The target was a conserved protein from Mycobacterium.

Target sequence: MWAGYRWAMSVELTQEVSARLTSDLYGWLTTVARSGQPVPRLVWFYFDGTDLTVYSMPQAAKVAHITAHPQVSLNLDSDGNGAGIIVVGGTAAVVATDVDCRDDAPYWAKYREDAAKFGLTEAIAAYSTRLKITPTRVWTTPTG

Starting minibinder sequence: MTEEEKEDELLDEISDNPKGLMLYFLDKYMKKAKTPEEKAAGKKKAHEAFMAYPERLKKWLER

All structures and effects described here were computational predictions, and none was measured in a laboratory.

The first candidate carried N17Y, in the binder loop between helices 1 and 2. The asparagine lay against target L42, and their backbones shared a hydrogen bond. The predicted effect was negative relative to the starting design, which remained the reference. Tyrosine touched target L42 and W44, but the backbone bond disappeared, as did the links from binder D12 to target R41. The larger ring may have displaced the loop.

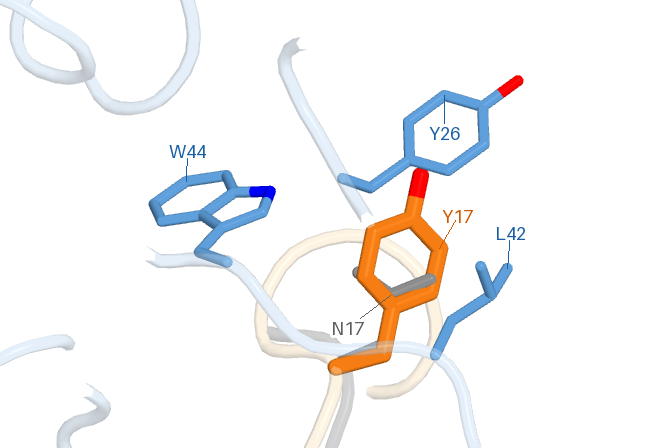
N17Y near target Y26, L42 and W44, with the old side chain in gray, the new one in orange and target residues in blue. Here and below, any dashes link polar atoms that lie close in one sampled model; a bond that most other predictions lack is treated as absent in the text.

L21M replaced a helix 2 leucine that only grazed target M57 and Y127. This substitution had a negative predicted effect. Methionine made the same marginal contacts, so the interface offered no clear explanation.

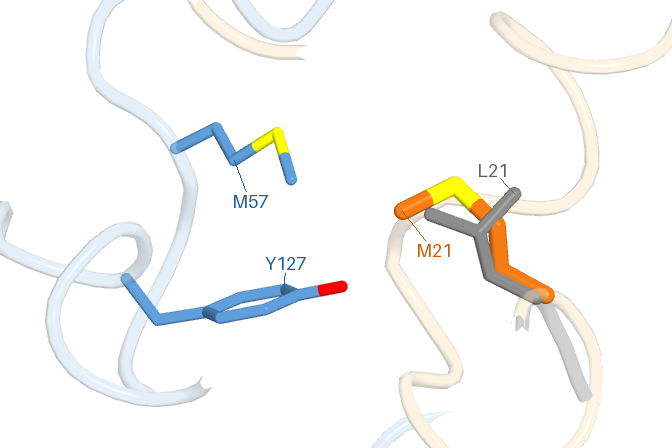
L21M beside target M57 and Y127.

In the loop, D16L changed an aspartate that formed salt bridges with target R41 and K62. The predicted effect was negative. Leucine lost both partners and merely brushed target Y127, suggesting that a hydrocarbon side chain could not replace a carboxylate beside these basic residues.

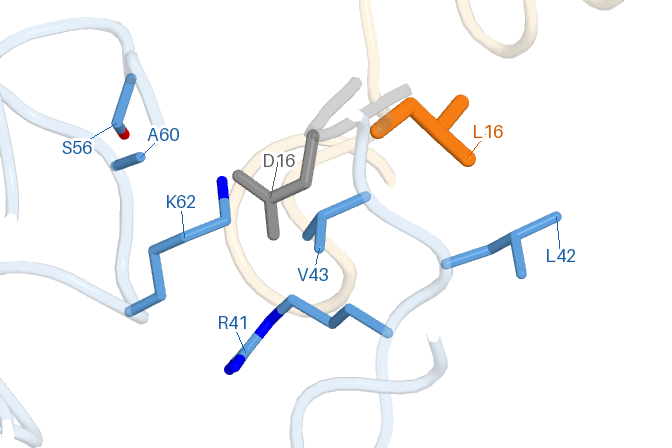
D16L with nearby target residues, including R41 and K62.

L61R altered a leucine near the end of helix 3 that rested against target Q59. The predicted effect was positive, and this candidate became the reference. Arginine contacted target Q59 and A61 and hydrogen-bonded to the Q59 backbone, a bond that leucine's side chain cannot make and a plausible source of the gain. Elsewhere, binder D12 switched from target R41 to A61, and binder D16 gained contact with target V43.

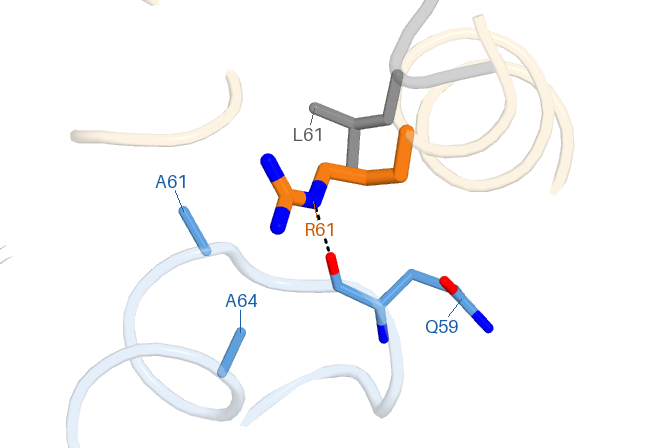
L61R near target Q59, A61 and A64.

R61Y exchanged that arginine, with its contacts to target Q59 and A61, for tyrosine. Against the new reference, the predicted effect was negative. Tyrosine lay along target Q59, A60 and A61 and bonded to the backbone of A61 instead of Q59, while binder D12 returned to target R41. The ring may have competed with D12 for target A61.

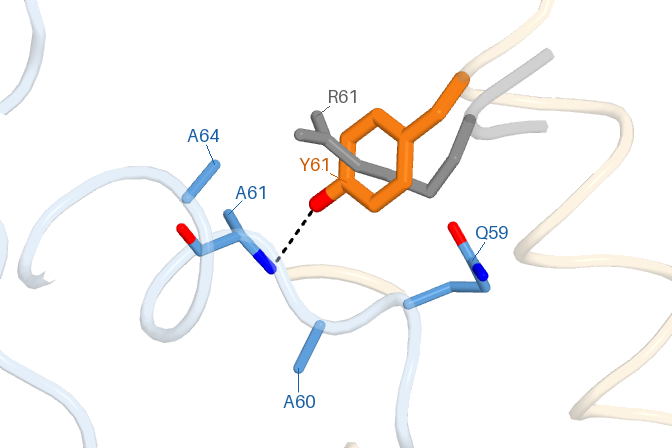
R61Y alongside target Q59, A60, A61 and A64.

K58E reversed the charge of a helix 3 lysine touching target Q59. A negative effect was predicted. Glutamate kept that contact, but binder D12 left target A61 and binder D16 paired with target R41. The charge reversal may have acted indirectly, by shifting how the binder's acidic residues met the target.

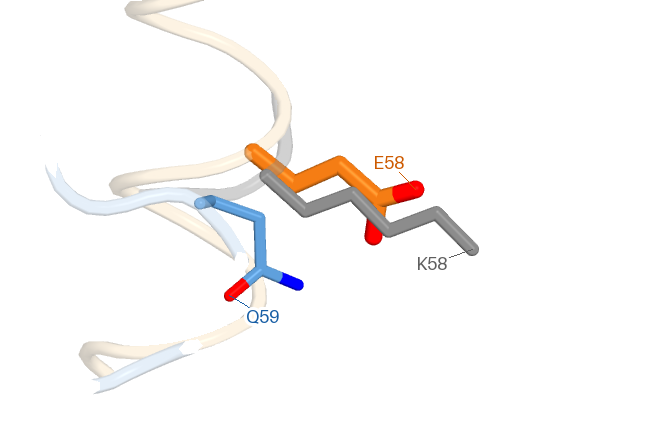
K58E next to target Q59.

S15A removed the hydroxyl from a loop serine whose backbone hydrogen-bonded to target Y127. The predicted effect was strongly positive, making S15A/L61R the reference. Alanine itself had no stable contact with the target. The backbone of binder D16 took over the bond to Y127, and that of binder E13 bonded to target R41, while D16 gave up contacts with target V43, W44 and S56. The benefit therefore probably arose from a repositioning of the loop and the end of helix 1.

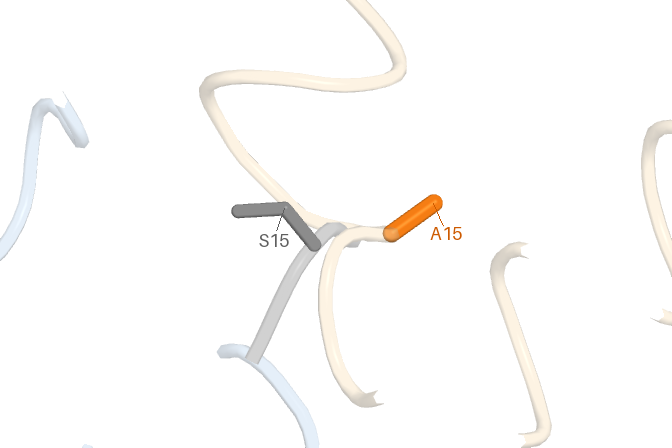
S15A with the old binder superimposed on the new pose and no target residue close enough to be drawn.

In helix 2, K19E replaced a lysine that lay against target W44 and F118 and formed a salt bridge with target D114. The predicted effect was neutral, and the substitution was not retained. Glutamate preserved both aromatic contacts and added a hydrogen bond to target Y26, which may have offset the lost salt bridge and the like charge near D114.

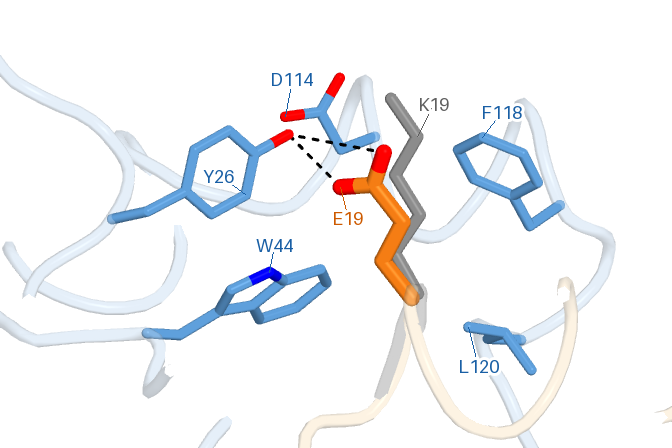
K19E among target Y26, W44, D114 and F118.

N17D introduced a charge at the loop asparagine adjoining target L42. Its predicted effect was strongly negative. Aspartate gained a backbone bond with target L42 and a hydrogen bond to target W44, but binder D12 and E13 lost their respective links to target A61 and R41. As with tyrosine here, new local contacts apparently came at the expense of those made by helix 1.

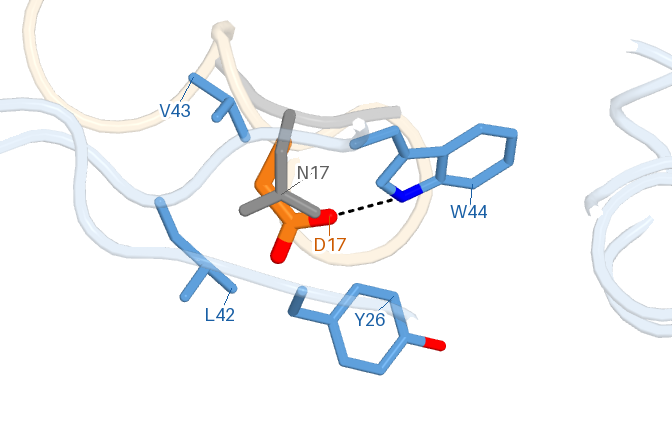
N17D near target Y26, L42, V43 and W44.

P18F changed the proline at the start of helix 2, which nestled against target W44, I124 and Y127. The candidate showed a large negative predicted effect. Phenylalanine kept these partners and also reached target L120, yet the backbone bonds from binder E13 and D16 to the target were lost. Its bulk, or the loss of proline's rigidity, probably disturbed the preceding loop.

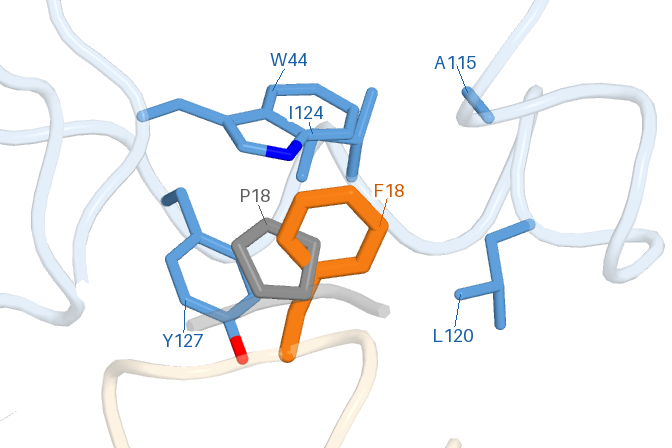
P18F among target W44, L120, I124 and Y127.

L23V shortened a helix 2 side chain in contact with target F118. The predicted effect was strongly negative. Valine still touched F118, but binder D12 and E13 lost their bonds to the target. Being shorter and branched closer to the backbone, valine may have altered the helix or its seating against the aromatic ring.

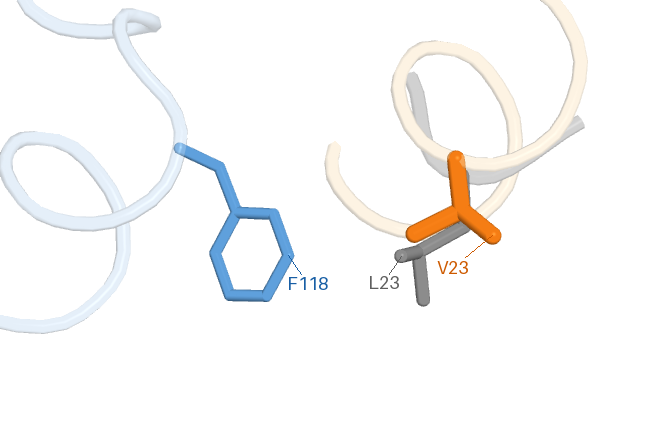
L23V beside target F118.

R61F put phenylalanine in place of the arginine that bonded to the target Q59 backbone and touched target A61. A strongly negative effect was predicted. The complex could not be modelled reliably, so no new contacts could be assigned. Like leucine and tyrosine, phenylalanine lacks the flexible, charged hydrogen-bond donor that seemed to suit this site.

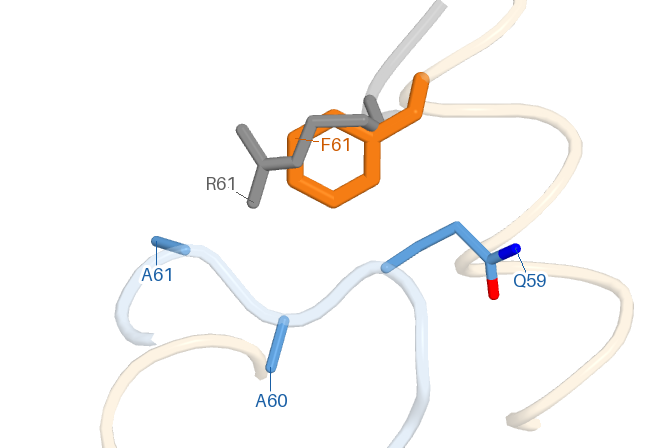
R61F with target Q59, A60 and A61.

Within helix 3, P54R replaced a proline seated against target M57 and A126. The predicted effect was large and negative. Arginine only skimmed target M57, A125 and A126, and the bonds from binder D12 and E13 were again lost. A long, charged side chain was probably a poor match for this compact nonpolar contact.

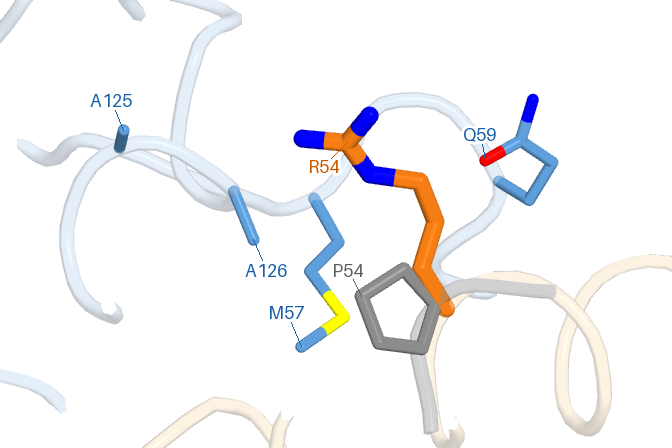
P54R near target M57, Q59, A125 and A126.

D12K reversed the charge of the helix 1 aspartate that touched target A61 and hydrogen-bonded to its backbone. This gave a strongly negative predicted effect. No dependable binding arrangement emerged, leaving the cause uncertain. A lysine side chain cannot accept a hydrogen bond from a backbone amide, and it might also have been repelled by binder R61, which contacted the same target residue.

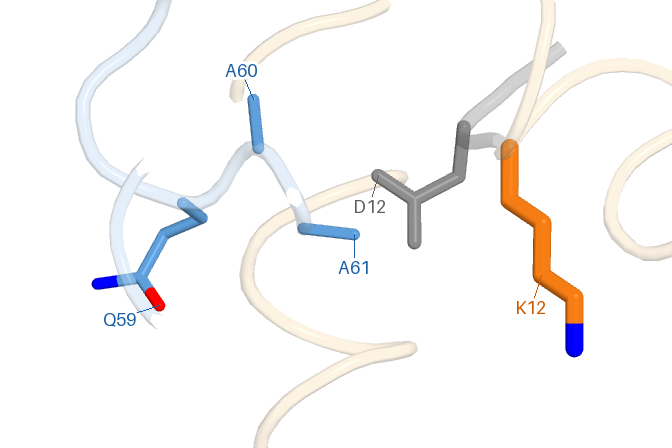
D12K alongside target Q59, A60 and A61.

H47D changed a helix 3 histidine that bonded to the backbone of target F118 and rested on target G119. The effect was predicted to be negative. Aspartate made no lasting contact with the target, plausibly because it is shorter and cannot donate a hydrogen bond to a backbone carbonyl.

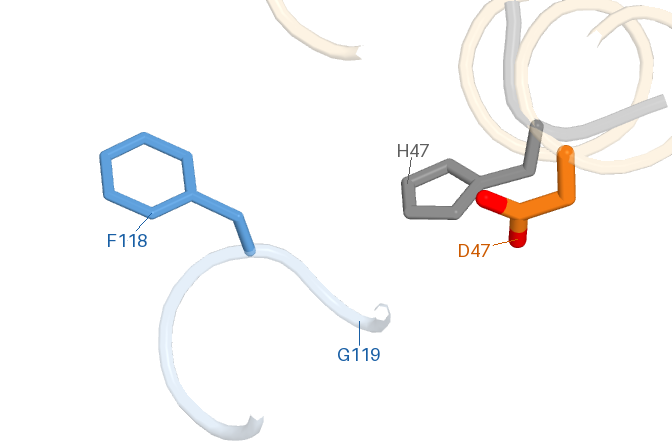
H47D beside target F118 and G119.

G20T added a side chain at a helix 2 position that had no consistent target contact. The predicted effect was essentially neutral, and the reference kept its glycine. Threonine grazed target L42, while binder K19, M22 and L57 gained contacts with target Y26, F118 and A60, respectively. The position appeared to have room for a small side chain, although the added contacts brought no evident advantage.

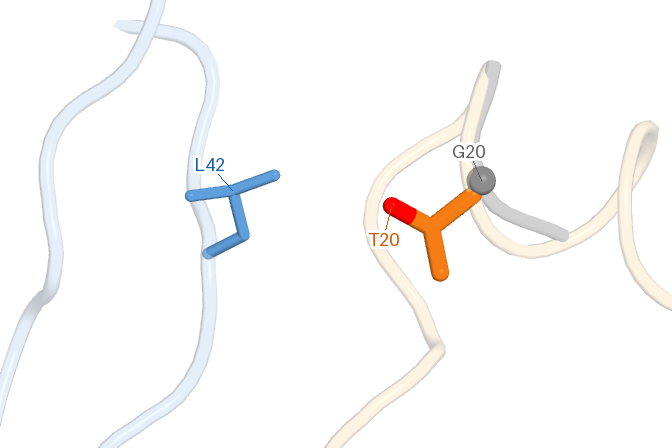
G20T next to target L42.

P18I placed a branched side chain where proline met target W44, I124 and Y127. The predicted effect was strongly negative. Isoleucine touched target V43, W44 and Y127 and made backbone bonds to target L42 and Y127, but it lost I124, and binder D12 and E13 lost their bonds. Together with P18F, this suggested that proline's compact, constrained shape mattered more than hydrophobicity alone.

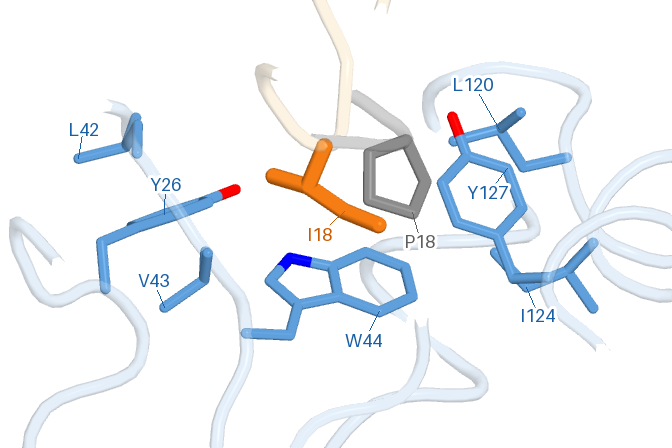
P18I among target L42, V43, W44, I124 and Y127.

The best design overall was S15A/L61R, with a confidently modelled interface and a strongly positive predicted effect relative to the start.

Final sequence: MTEEEKEDELLDEIADNPKGLMLYFLDKYMKKAKTPEEKAAGKKKAHEAFMAYPERLKKWRER

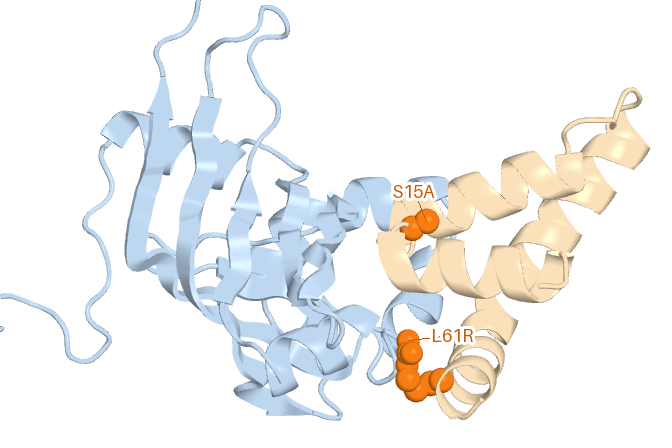
The whole final complex, with the target in pale blue, the binder in pale orange and the side chains of S15A/L61R as orange spheres.

The predictions favored a binder with closely fitting nonpolar side chains: P18 against target W44, I124 and Y127, L23 against target F118, and P54 against target M57 and A126. Binder M22, F50, M51, Y53 and L57 extended this surface but were not varied. Around it, the favored polar residues were an acidic D16 facing target K62, and D12, H47 and R61 hydrogen-bonding to the target backbone at A61, F118 and Q59, respectively. In the binder, alanine was preferred to serine at position 15, asparagine to tyrosine or aspartate at 17, and lysine to glutamate at 58, whereas 19 tolerated glutamate and 20 tolerated threonine.

The predictions disfavored larger residues in place of either interface proline, valine at binder position 23, aromatic rings at 61, aspartate at 47 and removal of the acids at 12 or 16. Extra local contacts did not compensate when the bonds from binder D12 or E13 were lost from the final arrangement.